The target is a plasmid stabilization protein from Sphingobacteriaceae.

Target sequence: MKIKWNKLAVKQFLEITQYLEDNDLVNYAEKIEIRILSKINSLPNHLNTFQIDRLKKNNDGSFFAFEIDRYRISFRRINKEIRILRVRHSSRRPFTR

Starting antibody Fv, with the heavy and light chains each numbered sequentially: VH: EVQLVQSGAEVKKPGASVKVSCKASGYGATRGYIHWVRQAPGQGLEWIGYIIMVVDSTTYARKFQGRVTMTADTSTSTVYMELSSLRSEDTAVYYCARSTNVNVGKFDYWGQGTLVTVSS VL: DVQVTQSPSSLSASVGDRVTITCRSSQSVINSNGINLLSWYLHKPGKAPQLLIYEATNLQSGVPDRFSGSGSGTDFTLTISSLQPEDFATYYCQQGINDIVTFGQGTKVEIK

Modelled complex:
């Protein structure tokens, strides 16, 4: 099972650490980077634990998400591939709760 | 501050592959975009593509699709560019260069260059 | 892909001359934040390229102020107000919209 990243997801992920570093939160930026990457890299080993992305319209059952420290990671499983679609801070969109 | 140090010159025969390394040092180097750019004799600068070490994400120029592979070793902060099925036209100086997510096209740091010669 | 074309391909000039090089992009290089993703580089044989101007008009740190950039969208200009002996080199414009990089063909500035 291969993990691949959409360009948008890569840019969004890099913006998280850049934003935190720009606001003098370097230690947290390092910790959250490790936690998100560790979770993403573990996904192939936990295929049965995926939670359906309830925010995805017309989800055919292949779209999933998880949340760490209010960062929502959206991904899709298709063709023996896990594709990271988005990495967003929850407060940036009026869609949760 | 970022510094890029490349591997030494290579001499290859047509049909072979070459693998050039670029070691990046400095804070946040693994989150940078490491680009590869070459210049053949009498030619201009030609962009090959980039890799982002931290997520192992690559983008290649259309001309090099299928012949180029970029990889990273984050433990040594080193990227590698491999070009296969070499031809005499691939003789060039190969540079790595760094940019960030702020402006992907802003190559503010460059490696010293690696001469790759393809001859029979 | 976005093509970038420089003019002229070469020029001859004397120390002290004002030099102007133009760069034309086949598409706008303005990103969603209104920033022109166009850079200028200087390249001498045996040395790595050197960034001069980024985002069309911003002078890179350590670059002399005789270099300036102007333009927006598709049409850009690099100006050297008073050419110095170290400025004889090949100059490249470069666009980076959508994270795809394209260099112009280069402009060689030679001593007259």
């Amino acid at each position: 099972m291969k993990i691949k990243w959409n360009k948008l997801a890569v840019k969004q992920f890099l913006e998280i650490t850049q934003y935190l570093e720009d606001n003098d939160l370097v230690n947290y930026a390092e910790k959250i980077e490790i936690r998100i990457l560790s979770k993403i890299n573990s996904l192939p080993n936990h295929l049965n634990t995926f939670q359906i992305d309830r925010l995805k319209k017309n989800n055919d059952g292949s779209f999933f998400a998880f949340e760490i420290d209010r960062y929502r990671i959206s991904f899709r499983r298709i063709n023996k591939e896990i594709r990271i679609l988005r990495v967003r801070h929850s407060s940036r969109r009026p869609f949760t709760r | 501050e970022v510094q890029l140090v490349q591997s030494g010159a290579e001499v290859k025969k047509p049909g072979a592959s070459v693998k050039v390394s670029c070691k990046a040092s400095g804070y946040g180097a693994t989150r940078g975009y490491i680009h590869w750019v070459r210049q053949a004799p009498g030619q201009g600068l030609e962009w090959i593509g980039y890799i982002i070490m931290v997520v192992d994400s690559t983008t290649y120029a259309r001309k090099f699709q299928g012949r180029v592979t970029m990889t990273a070793d984050t433990s040594t902060s080193t990227v590698y560019m491999e070009l296969s099925s070499l031809r005499s036209e691939d003789t060039a100086v190969y540079y790595c260069a760094r940019s960030t997510n702020v402006n992907v096209g802003k190559f503010d740091y460059w490696g010293q260059g690696t001469l790759v010669t393809v001859s029979s | 892909d976005v093509q970038v074309t420089q003019s002229p391909s070469s020029l001859s000039a004397s120390v002290g001359d004002r030099v102007t090089i133009t760069c034309r992009s086949s598409q706008s290089v303005i990103n969603s934040n209104g920033i022109n993703l166009l850079s200028w580089y200087l390249h001498k044989p045996g040395k790595a390229p050197q960034l001069l101007i980024y985002e069309a008009t911003n002078l890179q740190s350590g670059v002399p102020d005789r270099f300036s950039g102007s333009g927006s969208g598709t049409d850009f200009t690099l100006t050297i107000s008073s050419l110095q002996p170290e400025d004889f080199a090949t100059y490249y414009c470069q666009q980076g919209i959508n994270d795809i990089v394209t260099f112009g063909q280069g402009t060689k500035v030679e001593i007259k």

All structures here are computed, and every statement about binding is a prediction from a modeled interface, not a measurement.

What does heavy N101Y do in CDR-H3, where Asn101 hydrogen-bonds to the side chain and backbone of target Lys11 and lies against Lys11 and Leu14?

Predicted binding is far weaker than for the starting design, which remains the reference, the best design so far. The variant has no reliable pose, so its contacts are unknown. The long tyrosine side chain may fit poorly where the compact amide made its hydrogen bonds.

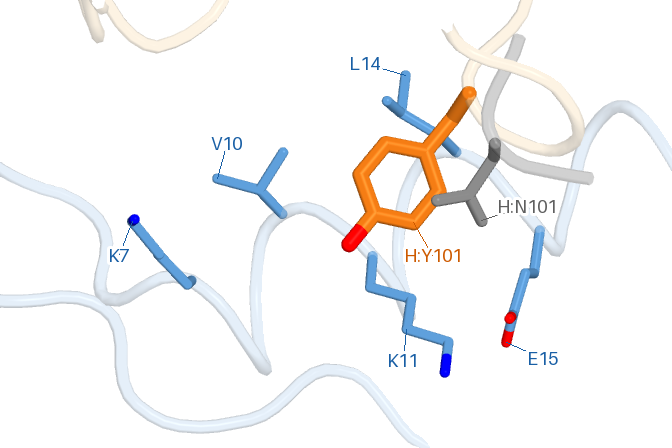
Heavy N101Y, with the old side chain in gray, the new one in orange, and target Lys7, Val10, Lys11, Leu14 and Glu15 in blue. In every panel, a dashed line is a polar contact in that particular model; the text counts only contacts that most of the models share.

How does heavy N101D fare, putting an acid of similar size in place of the same asparagine beside target Lys11 and Leu14?

This mutation is predicted to impair binding severely, so Asn101 stays. No dependable model of the complex emerges. Although aspartate could pair with a lysine, it lacks the amide's hydrogen-bond donor, and nearby target Glu15 probably repels it.

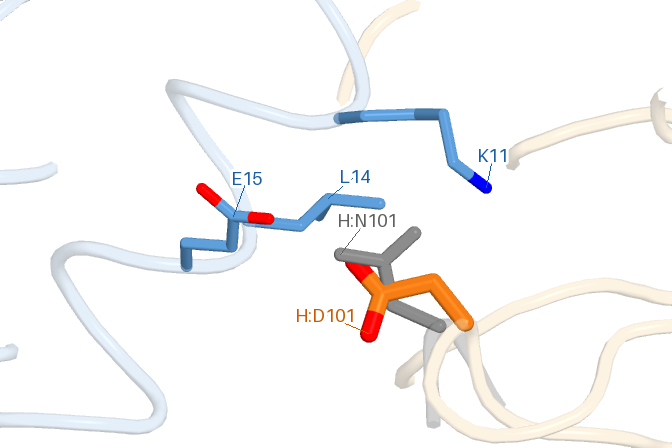
Heavy N101D, laid onto the reference pose, with target Lys11, Leu14 and Glu15.

In CDR-H1, heavy Tyr27 rests against target Glu21 and hydrogen-bonds to it. What follows from Y27V?

The variant has weaker predicted binding and is set aside. Val27 makes no lasting contact with the target, though heavy Ile52 gains packing against target Val10. Valine is short and has no hydroxyl, so losing the Glu21 contact is a plausible cost in this design.

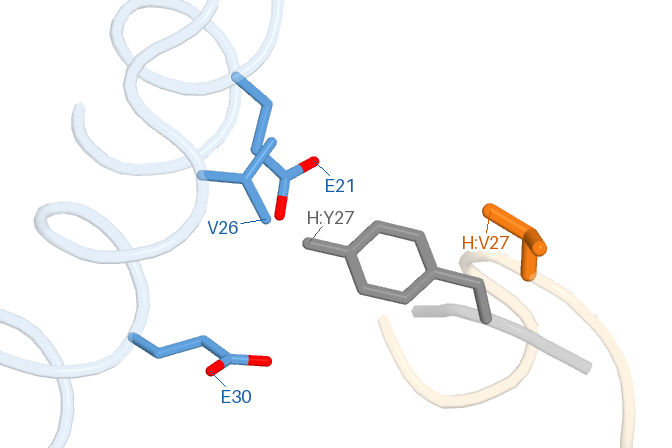
Heavy Y27V with target Glu21, Val26 and Glu30.

Heavy Thr59, in CDR-H2, only grazes target Lys7. What is the effect of T59L?

Leucine is predicted to impair binding, and the reference keeps its threonine. Leu59 finds no consistent partner, while heavy Tyr33 picks up a hydrogen bond to target Lys11. A polar side chain may suit the surroundings of a charged lysine better than a purely hydrophobic one.

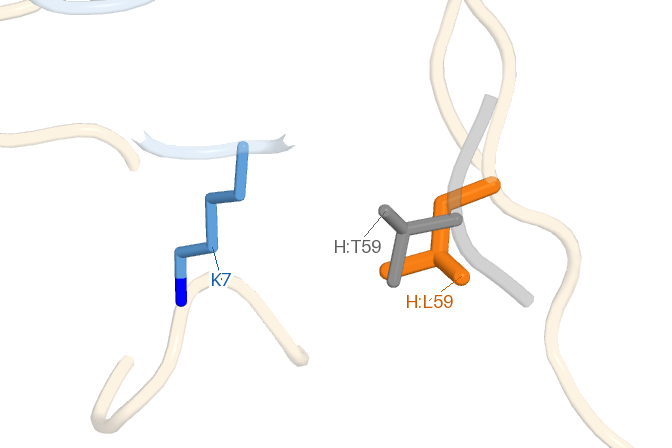
Heavy T59L with target Lys7.

What happens with heavy Y50S, which shrinks a CDR-H2 tyrosine that has only marginal contact with target Lys7?

Predicted binding falls sharply, so Tyr50 is retained. The variant cannot be placed on the target with confidence. So faint a contact does not explain the loss, but the ring may support the neighboring binding loops in a way that serine cannot.

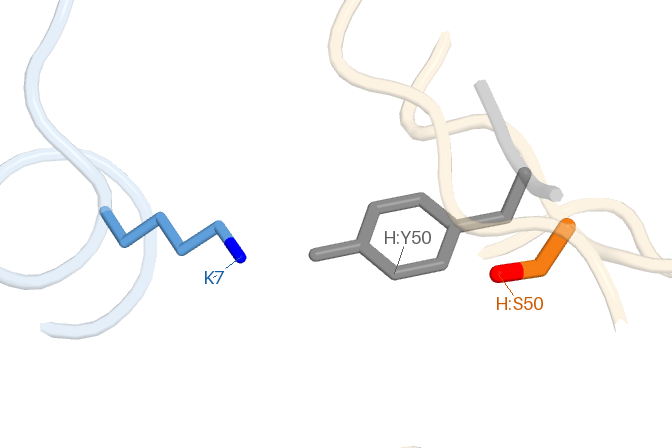
Heavy Y50S with target Lys7.

Heavy Arg31, in CDR-H1, forms salt bridges with target Glu21 and Glu33 and leans on Thr17. How does R31L compare?

It is predicted to bind far more weakly and is not carried forward. The modeling yields no trustworthy pose. The likely cause is the missing positive charge, since leucine can imitate the hydrocarbon stem of arginine but offers the glutamates nothing to pair with.

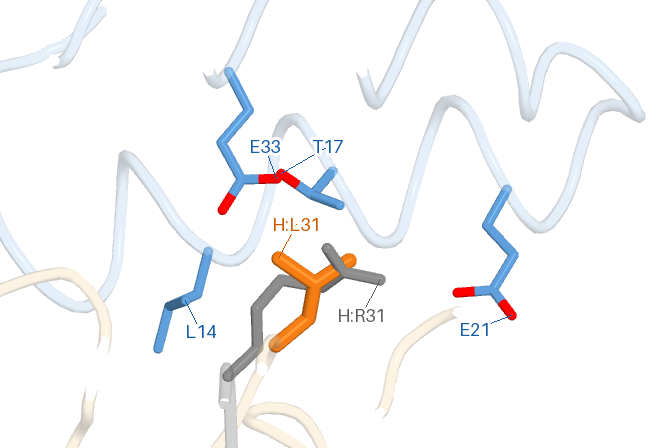
Heavy R31L with target Leu14, Thr17, Glu21 and Glu33.

What comes of heavy N101H, which replaces the asparagine that hydrogen-bonds to target Lys11 and touches Leu14?

Histidine is predicted to improve binding, and this variant becomes the reference. His101 lies against target Leu14, Glu15 and Gln18, and its hydrogen bonds go to Glu15 and Gln18 instead of Lys11. Heavy Tyr33 loses its contact with Leu14. The imidazole ring seems to offer a useful balance: it has more packing surface than asparagine, is smaller than tyrosine and, unlike aspartate, can donate a hydrogen bond to a glutamate.

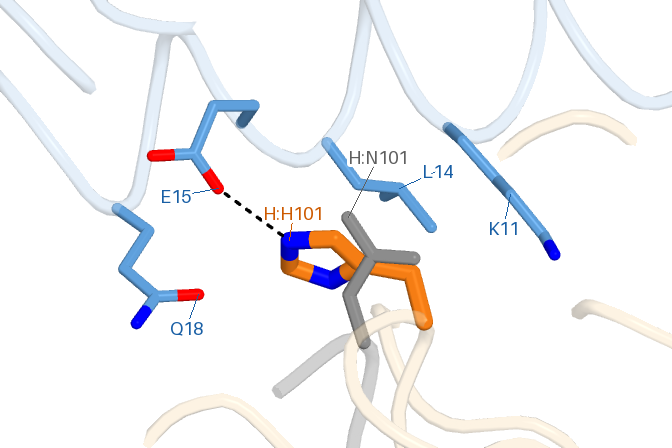
Heavy N101H with target Lys11, Leu14, Glu15 and Gln18.

Heavy Thr58, in CDR-H2, has no persistent contact with the target. What does T58I do?

Predicted binding is stronger, so Ile58 joins His101 in the reference. Isoleucine makes no persistent contact either, which leaves the gain unexplained by the interface. It keeps the branched shape of threonine while being more hydrophobic, and might help the loop settle within the antibody.

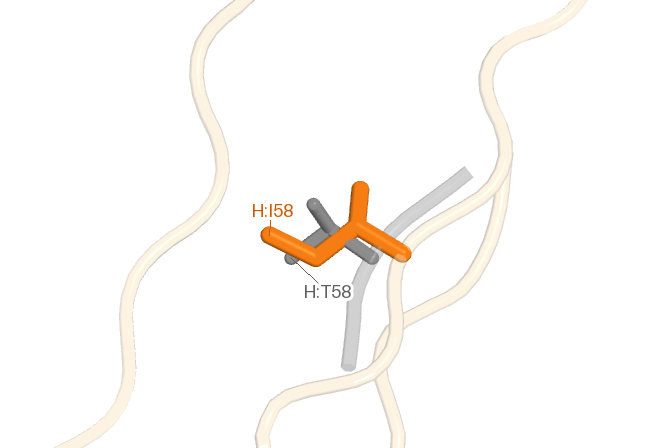
Heavy T58I, with no target residue near enough to draw.

What does heavy T59Q change, given that Thr59 just brushes target Lys7?

Predicted binding is essentially unchanged, and the reference keeps Thr59. Gln59 does reach Lys7 with a hydrogen bond, but such a bond may gain little if it merely replaces bonds to water. Taken with the leucine variant, this suggests that the position prefers polar residues without rewarding the extra reach.

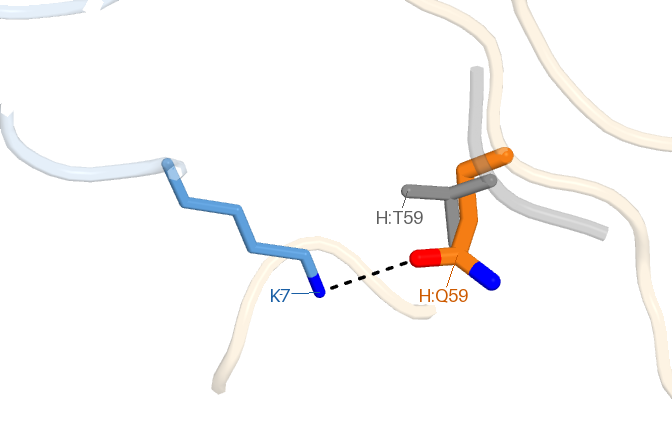
Heavy T59Q with target Lys7.

In the current reference, heavy His101 contacts target Lys11, Leu14, Glu15 and Gln18, with a hydrogen bond to Glu15. How does H101E fare?

Glutamate is predicted to impair binding greatly, so histidine stays. Glu101 retains only the Leu14 contact. Elsewhere, heavy Tyr33 and Ile52 gain packing against target Leu14, and heavy Val102 against target Gln18, without making up the difference. Both acids tried at this position do badly, which is consistent with repulsion from Glu15.

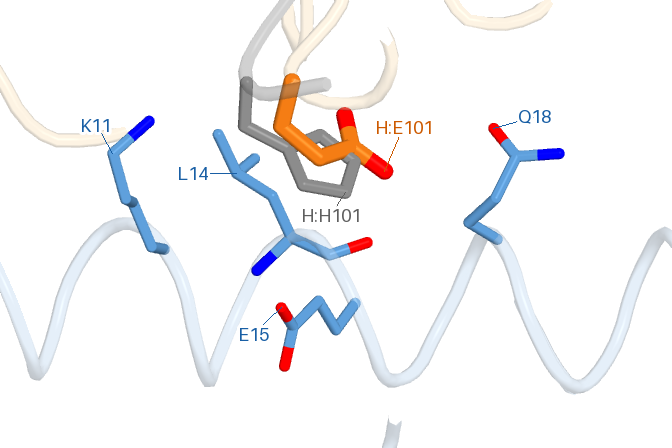
Heavy H101E with target Lys11, Leu14, Glu15 and Gln18.

Heavy Arg31 now lies along target Leu14 and Thr17 while pairing with Glu21 and Glu33. What is the result of R31Y?

Predicted binding is much weaker, and Arg31 is kept. Tyr31 still touches Leu14 and Thr17, and it meets Glu33 with both packing and a hydrogen bond, but the salt bridges are gone. Heavy Tyr33 gains contact with target Leu14, while heavy His101 loses its hydrogen bond to target Glu15. As with leucine, a neutral side chain appears unable to stand in for the charge.

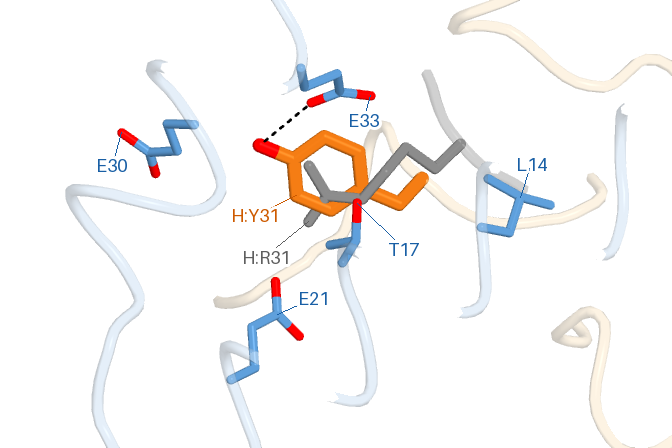
Heavy R31Y with target Leu14, Thr17, Glu21, Glu30 and Glu33.

What happens when heavy I52G removes a CDR-H2 side chain that, in this reference, lightly touches target Val10?

The mutation is predicted to impair binding severely and is dropped. There is no credible pose to inspect. Glycine may leave a gap beside the target's hydrophobic surface, and its flexible backbone may also loosen the loop.

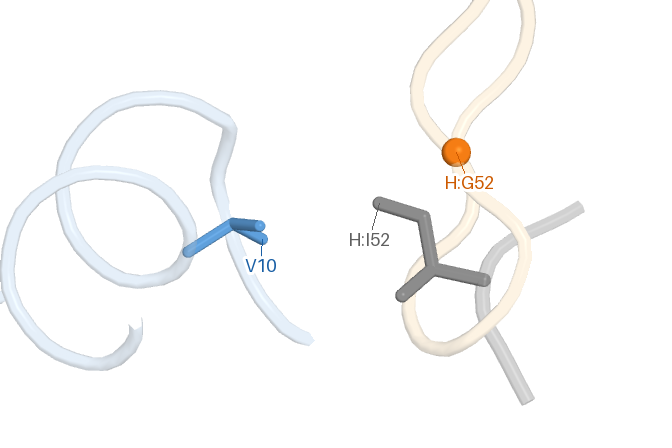
Heavy I52G with target Val10.

What happens when heavy I52V shortens that same isoleucine, at the edge of target Val10, by one carbon?

Predicted binding is stronger, and Val52 enters the reference alongside Ile58 and His101. Valine packs against Val10 where isoleucine only skimmed it. Given the glycine result, the site seems to need a hydrophobic side chain, with the smaller branched one perhaps letting the surfaces fit more closely.

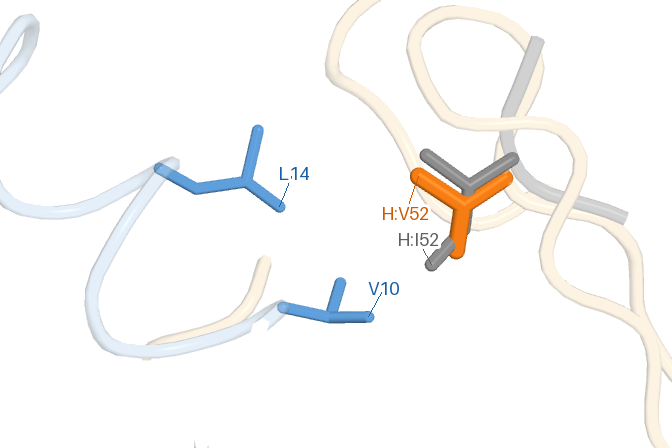
Heavy I52V with target Val10 and Leu14.

How does heavy R31K compare with the arginine, which bridges to target Glu21 and Glu33 and rests on Leu14 and Thr17?

The two are predicted to bind about equally well, so the reference stays as it is. Lys31 preserves the salt bridges and the Leu14 contact, though not the packing against Thr17. Set beside leucine and tyrosine, this points to a positive charge on a long side chain as the feature that matters.

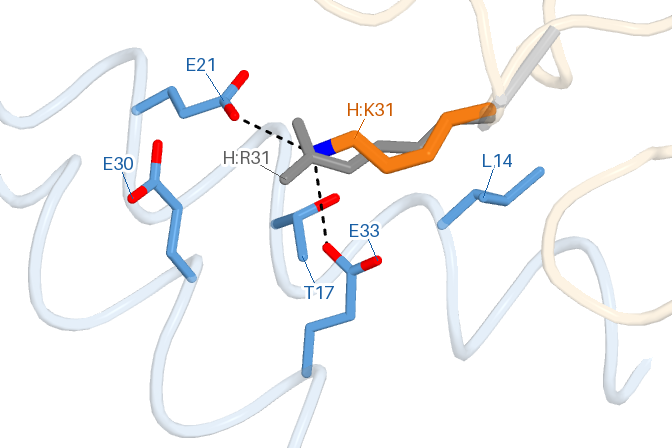
Heavy R31K with target Leu14, Thr17, Glu21, Glu30 and Glu33.

Light Asp99, in CDR-L3, forms a salt bridge with target Lys11. What does D99Y do?

It is predicted to impair binding, and Asp99 remains. Tyr99 lies against target Lys7 instead. Light Asn98 loses a backbone hydrogen bond to Lys7, and heavy Arg31 loses contact with target Leu14. Heavy His101 gives up its hydrogen bond to target Glu15 and gains a backbone one to Lys11. The cost probably reflects the missing charge pair, perhaps compounded by these wider shifts.

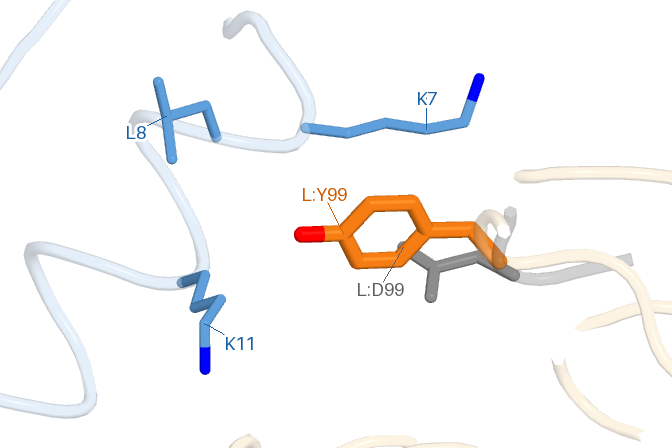
Light D99Y with target Lys7, Leu8 and Lys11.

Heavy Tyr27 still contacts and hydrogen-bonds to target Glu21. What does Y27V do in a reference that carries heavy Val52, Ile58 and His101?

In this trial predicted binding holds about level, and Tyr27 is retained. Val27 again has no stable contact with the target, so its contacts do not explain why the same mutation was costly before. An interface that is better supported elsewhere may depend less on this tyrosine.

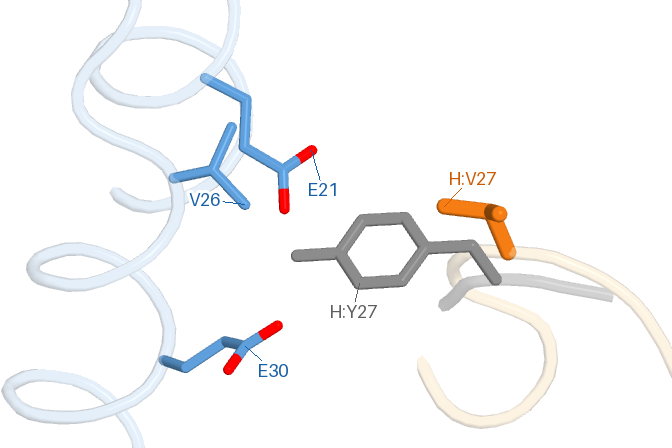
Heavy Y27V with target Glu21, Val26 and Glu30.

The best design overall carries heavy I52V/T58I/N101H. Its interface is modeled with confidence, and its predicted binding is far stronger than that of the starting design.

Final sequence: VH: EVQLVQSGAEVKKPGASVKVSCKASGYGATRGYIHWVRQAPGQGLEWIGYIVMVVDSITYARKFQGRVTMTADTSTSTVYMELSSLRSEDTAVYYCARSTHVNVGKFDYWGQGTLVTVSS VL: DVQVTQSPSSLSASVGDRVTITCRSSQSVINSNGINLLSWYLHKPGKAPQLLIYEATNLQSGVPDRFSGSGSGTDFTLTISSLQPEDFATYYCQQGINDIVTFGQGTKVEIK

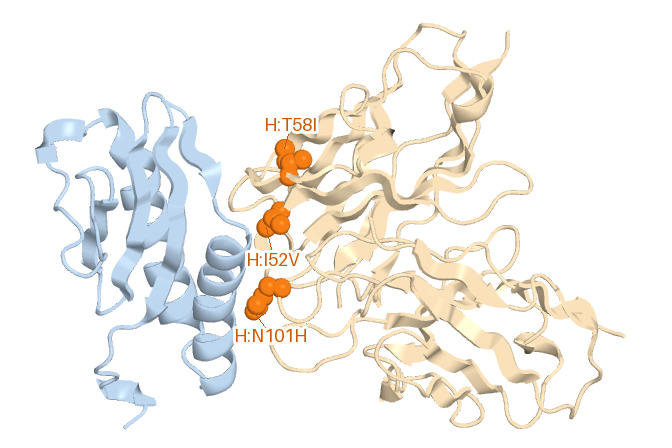
The whole final complex, with the target in pale blue, the binder in pale orange and the side chains of heavy I52V/T58I/N101H as orange spheres.

Against this target, the predictions favor a binder that covers the hydrophobic surface around Val10, Phe13 and Leu14 and matches the charges on either side. Heavy position 31 needs a long, positive side chain, arginine or lysine, for target Glu21 and Glu33, while light Asp99 supplies the negative partner for target Lys11. At heavy position 101, histidine is the best of the residues tried, lying across target Lys11, Leu14, Glu15 and Gln18 and hydrogen-bonding to Glu15.

For the hydrophobic surface, the predictions favor valine at heavy position 52, against target Val10. In the final model, heavy Val55 also covers target Trp5, Val10 and Phe13, and heavy Tyr33 meets Leu14, although no trial varies either residue. Heavy Tyr50 and Ile58 are favored despite little or no direct contact. Heavy position 59 accepts polar threonine or glutamine, and the value of heavy Tyr27 depends on the rest of the design.

The changes predicted to be most damaging, all in the heavy chain, are an acid or tyrosine at 101, an uncharged residue at 31, glycine at 52 and serine at 50. Leucine at heavy 59 and tyrosine at light 99 carry smaller predicted costs and are also best avoided.